# Fitting a minibinder to a phage tail assembly chaperone

How can a small helical protein cover a surface that mixes flexible methionines and aromatic rings with charged side chains? Burying the nonpolar groups is favorable, but charges stripped of water need partners. That was the problem posed by this site, formed by helices and a proline-rich loop on a tail assembly chaperone from an unclassified Caudoviricetes phage.

Target sequence: MDSIIEFLDARIAEDETQARAALATVAPDEWENPAELGNFYPKDIAFWNRQTPRRVLAECAAKRVMLSGWQRMVVEHRRAFKVDPPLSPVIGAFAAVYKDHPDYQQEWA

Starting 87-residue minibinder: SSKVEKITKEESKKIVDKKIEKIKKYVEENDVDENYKKVIKVFIEELDKVKTNPVLVVAMLELQGVFFKDKDIKKFFKELKEELENA

A model of the two together, with the target as the first chain:
Amino acid sequence: MDSIIEFLDARIAEDETQARAALATVAPDEWENPAELGNFYPKDIAFWNRQTPRRVLAECAAKRVMLSGWQRMVVEHRRAFKVDPPLSPVIGAFAAVYKDHPDYQQEWA
Amino acid sequence: SSKVEKITKEESKKIVDKKIEKIKKYVEENDVDENYKKVIKVFIEELDKVKTNPVLVVAMLELQGVFFKDKDIKKFFKELKEELENA
């Protein structure tokens, strides 16, 4: 249980670091239309305009709320029952977002 | 999930508060295992933290299925999810 929580915390921190670095590289308002920072097919412009560093940071904040709540529940379950709960399929799905990372463990699937 | 994006913070708070009170009353009126009560208390506290954000409430409800074996407690959380999705 603790290994998947540590894995997710590290992956979220990496995403936050990359999003913050992107904001520091150009003027923050230029990231409001990221498709204008590259050469994209017109059919893909709406998709690329949604891939902002601010969106990444907002998603990371939501992931952290959920991971923190999950961790607190695991701690209390462990205290109450002296064993960890089963892995939530939702937490397994969060980890699968990062399944190409070398620290990803297949048993989390 | 697109449906939960339409409800307001105040609507979400009202729905969550009402369900939390029902769960607390159920726990008070029934012989619920003491260790199980401790886990329910923590979950209620986590729901309370996010109660104005219906998307996060639904996400928390999806996370918690492995903690609760009591069918009446599971029913309360299933009903909460449905109320937020259909509000």

All structures and binding effects here were computed, not measured. Every replacement was made in the binder, and each mutant was built from and compared with the working design, the best one up to that point.

## 1. Leu56Ala and Phe67Asn

This pair was expected to reduce affinity sharply, and the complex could not be modelled reliably. On binder helix 3, Leu56 had only grazed the target, whereas Phe67 had nestled among target Trp70, Met73, Val74, His77 and Pro85. A small, polar amide suits that largely nonpolar pocket poorly, making Asn67 the likelier cause, though it was not tested alone.

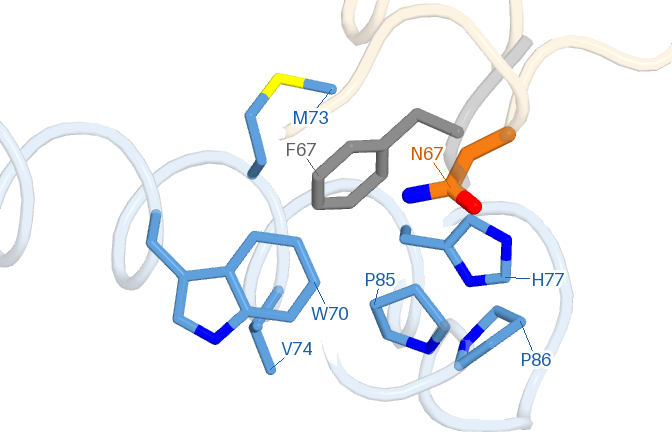
Phe67Asn near target Trp70, Met73, Val74, His77 and Pro85, with the old side chain gray, the new one orange and target residues blue. Only one of the repeated predictions is pictured each time, with dashes for its possible hydrogen bonds; the text goes by what most predictions agree on, which may be fewer bonds.

## 2. Phe43Leu, Glu46Val, Val66Phe and Phe67Asp

Computed binding fell steeply, leaving no dependable model of the complex. Asp67 would bring a charge into the ring's pocket, and Val46 could not keep the glutamate's salt bridge to target Arg72. The other replacements altered side chains lying against target Met73 and Trp70, so blame could not be assigned.

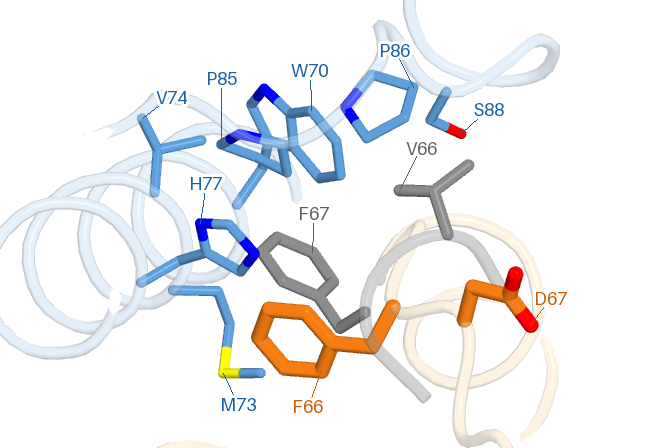
Val66Phe and Phe67Asp, laid onto the earlier design's pose, near target Trp70, Met73, Pro86 and Ser88.

## 3. Val39Leu

Val39Leu was expected to enhance affinity. On binder helix 2, valine had scarcely reached the target, but leucine settled against target Met73, Glu76 and His77, suggesting that the extra carbon filled a gap. Binder Gln64 also gained a hydrogen bond to the backbone of target Gly69. This mutant became the working design.

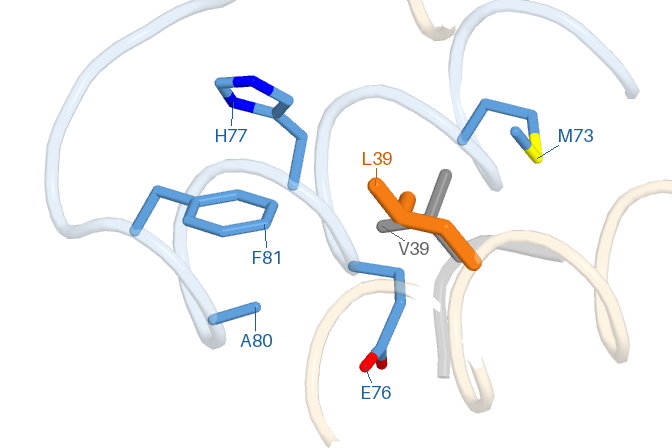
Val39Leu beside target Met73, Glu76 and His77.

## 4. Ala59Ser

With Ala59Ser, computed binding held about steady. Both small side chains touched target Met66, so the added hydroxyl seemed tolerated without contributing anything. Alanine stayed.

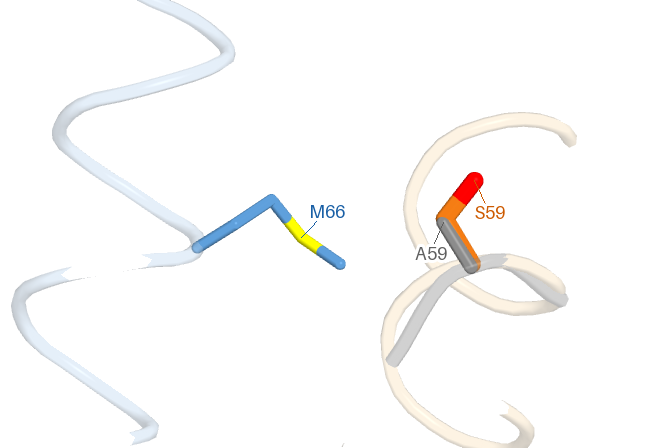
Ala59Ser next to target Met66.

## 5. Phe67Trp

Computed binding went down with Phe67Trp, which was discarded. The indole met the same target residues as the phenyl ring, but binder Val66 lost touch with target Trp70, and the Gln64 hydrogen bond disappeared. The larger ring may have nudged helix 3 out of place.

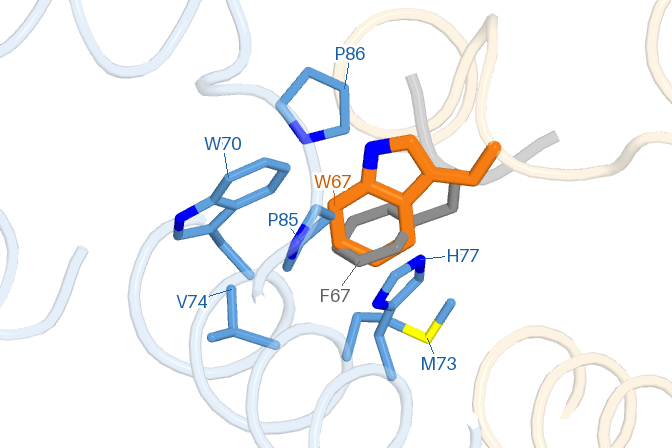
Phe67Trp among target Trp70, Met73, Val74, His77 and Pro85.

## 6. Leu39Trp, Val42Thr, Phe43Leu and Phe68Met

A large loss of affinity was predicted, and the binder found no convincing placement. All four original side chains had touched target Met73. Changing them together added bulk at 39 and polarity at 42 while removing two rings, which probably spoiled the fit around that methionine.

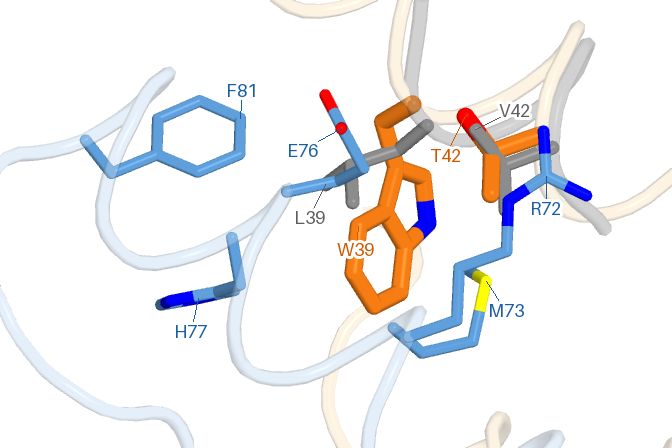
Val42Thr and Leu39Trp near target Arg72, Met73, Glu76 and His77.

## 7. Met60Glu and Glu62Leu

These replacements drove computed binding far down. Binder Met60 had rested against target Met66, but glutamate made no lasting contact, and the Gln64 hydrogen bond was lost too. Position 62 remained at the fringe of target Ser88 and Val90 either way, so trading a nonpolar contact for a charge at 60 looked the more plausible cause.

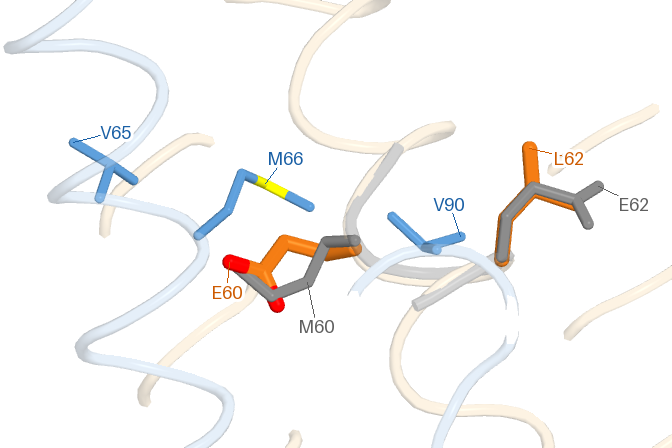
Glu62Leu and Met60Glu near target Val65, Met66 and Val90.

## 8. Phe68Gln

Phe68Gln, in the loop after helix 3, was expected to reduce affinity. The ring had covered target Met73, whereas glutamine lay against target Pro86. Binder Glu62 and Val66 picked up contacts with the target's loop region, but binder Leu63 lost its backbone hydrogen bond to target Ser88 and its contact with Val90, and the Gln64 bond also broke. The phenylalanine apparently helped seat the helix, and it was kept.

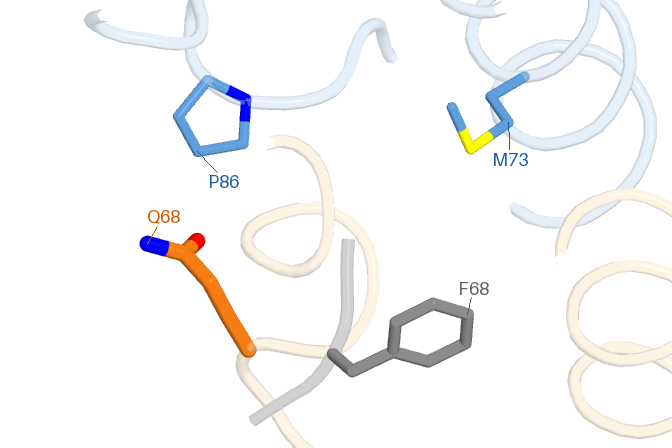
Phe68Gln with target Met73 and Pro86.

## 9. Asn35Lys

Asn35Lys left predicted affinity essentially unchanged and was not adopted. Lysine still touched target Ala80 and Phe81 but gave up the hydrogen bond to the Ala80 backbone. The Gln64 bond vanished as well, suggesting that neither was essential and that its loss alone did not explain earlier declines.

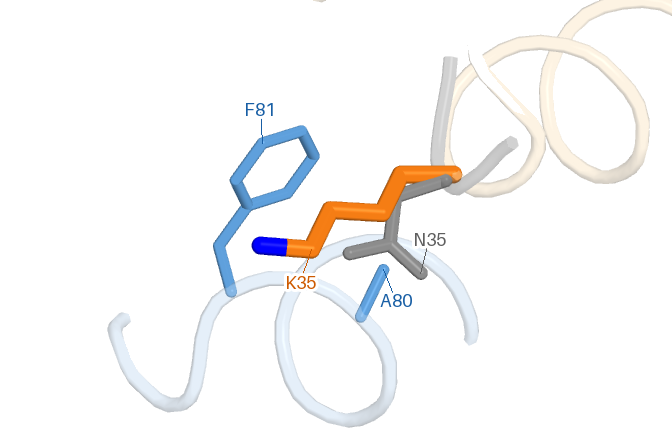
Asn35Lys beside target Ala80 and Phe81.

## 10. Phe43Met and Leu63Met

Computed binding went up with this pair. Met43 still touched target Met73, while Met63 kept leucine's contacts with target Met66, Trp70, Val90 and Ile91, plus the backbone hydrogen bond to Ser88. Binder Leu56 now lay against target Met66. Flexible methionines may have allowed closer seating, but their contributions were not separated. Both entered the working design.

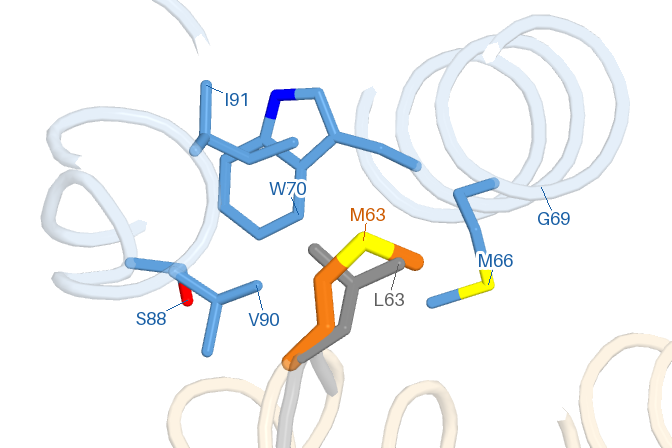
Leu63Met among target Met66, Trp70, Ser88, Val90 and Ile91.

## 11. Lys75Asn

No appreciable change in affinity was predicted for Lys75Asn. Neither side chain at this position on binder helix 4 engaged the target, and lysine was retained.

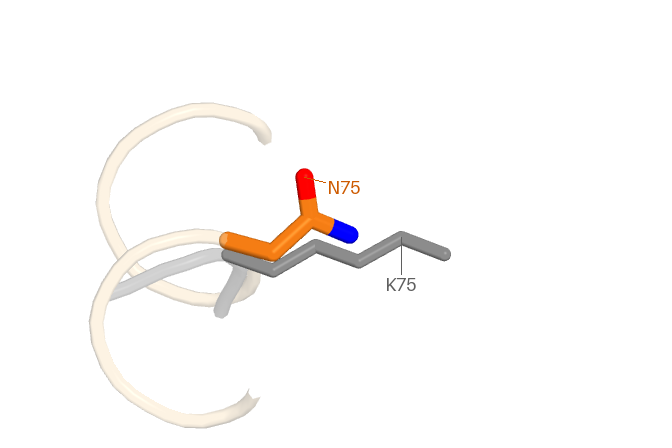
Lys75Asn, with no target residue close enough to be drawn.

## 12. Leu56Lys

Leu56Lys was expected to reduce affinity greatly. Lysine abandoned leucine's contact with target Met66, and binder Ala59 lost that contact too. The charged group probably favored water over this nonpolar patch, loosening that end of helix 3.

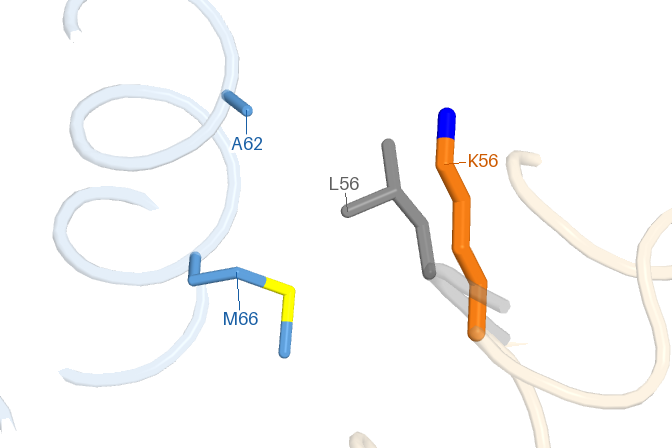
Leu56Lys near target Ala62 and Met66.

## 13. Lys6Gly, Asn35Asp, Met43Phe and Gln64Met

Together, these raised computed binding and gave a new working design. Asp35 formed a salt bridge with target Arg79, although it and binder Leu39 lost touch with target Phe81. Met64 exchanged glutamine's hydrogen bond for nonpolar contact with target Gly69, whose lack of a side chain leaves room, and still touched Met73. The restored Phe43 also met target Met73, while position 6 stayed away from the interface. No single replacement could be credited.

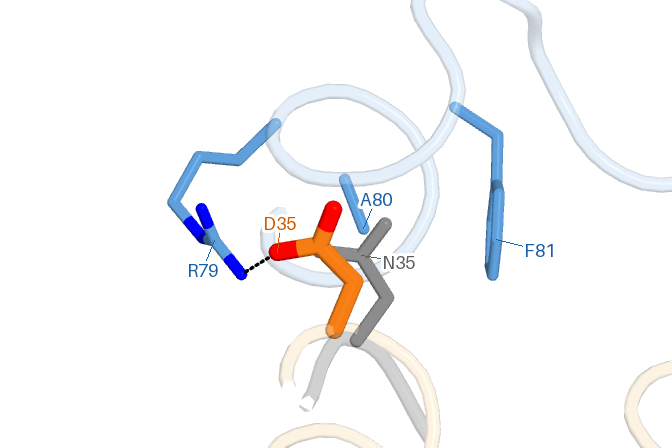
Asn35Asp near target Arg79, Ala80 and Phe81.

## 14. Leu39Met, Glu46Lys, Ala59Val and Phe68Leu

Predicted affinity dropped drastically, and no trustworthy complex emerged. Lys46 would turn a salt bridge with target Arg72 into repulsion. That was a plausible cause, but the mutant also changed two side chains touching target Met73 and enlarged one beside Met66.

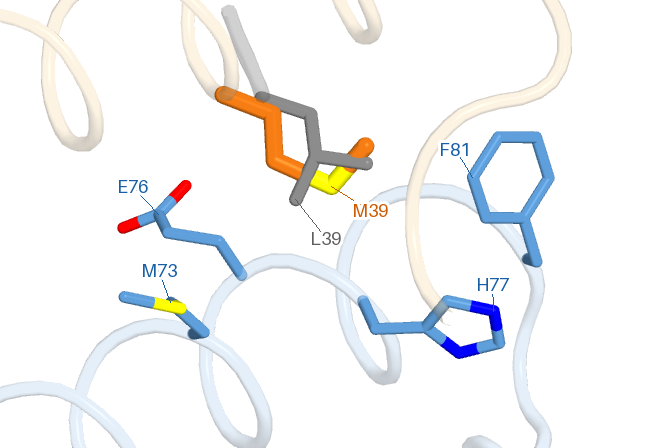
Leu39Met near target Met73, Glu76, His77 and Phe81.

## 15. Asp35Asn and Ala59Gly

Computed binding hardly moved, so the working design stood. Asn35 traded the salt bridge with target Arg79 for a hydrogen bond to the Ala80 backbone and contact with Phe81. Gly59 only brushed target Met66, while binder Leu56 reached target Ala62. Unless the effects cancelled, the salt bridge offered little advantage over the amide.

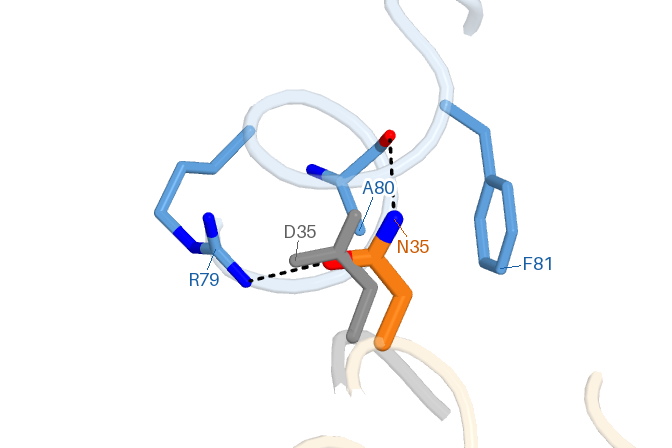
Asp35Asn beside target Arg79, Ala80 and Phe81.

## 16. Asp35Glu, Leu56Phe, Ala59Val and Val66Phe

This combination was expected to reduce affinity despite adding contacts. Phe56 reached target Ala62, Phe66 reached target Pro86, and binder Met64 met target Trp70, while Val59 stayed against target Met66. However, Glu35 lacked the salt bridge, and binder Phe67 lost touch with target Val74. The added bulk may have lifted that ring partly out of its pocket.

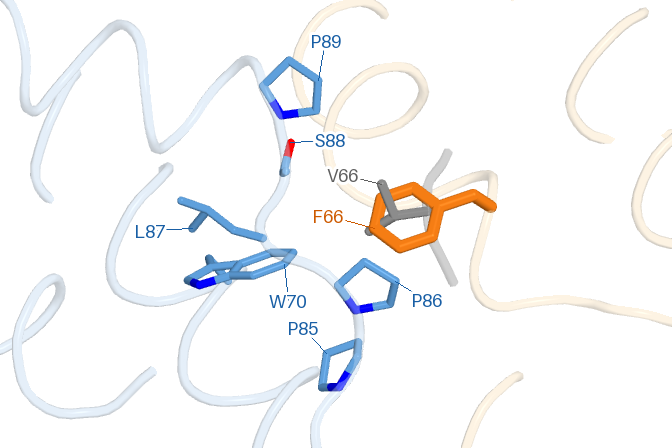
Val66Phe near target Trp70, Pro86 and Ser88.

## What the predictions favored

The best design was mutant 13, which differed from the start by Lys6Gly, Asn35Asp, Val39Leu, Leu63Met and Gln64Met. Its interface was modelled with confidence, and its predicted binding was far better than that of the starting design.

Final sequence: SSKVEGITKEESKKIVDKKIEKIKKYVEENDVDEDYKKLIKVFIEELDKVKTNPVLVVAMLEMMGVFFKDKDIKKFFKELKEELENA

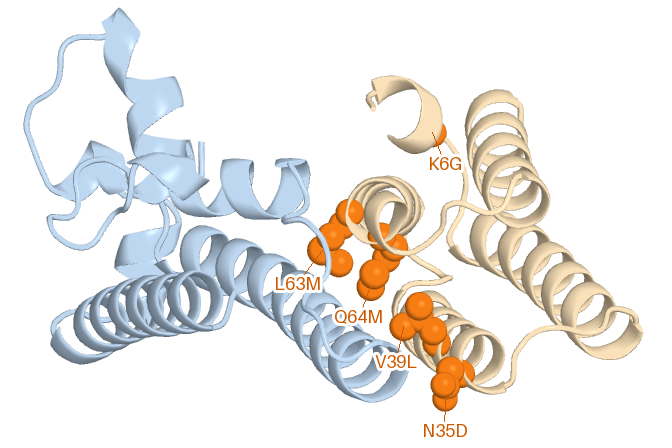
The final complex, with the target pale blue, the binder pale orange and side chains that differ from the start as orange spheres.

The predictions favored closely fitted nonpolar side chains at the center. Binder Phe67 suited the pocket beside target Trp70, with Val66 alongside and Met63 reaching target Met66, Val90 and Ile91. Target Met73 was covered by binder Leu39, Val42, Phe43, Met64 and Phe68, with methionine also workable at 43. Target Met66 was best met by Leu56, Met60 and a small residue at 59.

At the rim, binder Glu45 and Glu46 paired with target Arg72, though neither was tested alone, and position 35 accepted Asp, Asn or Lys. The models argued against charges at 56, 60 or 67, a lysine at 46, glutamine at 68 and a larger ring at 67. That evidence was clearest for Lys56, Trp67 and Gln68, each of which lowered computed binding on its own.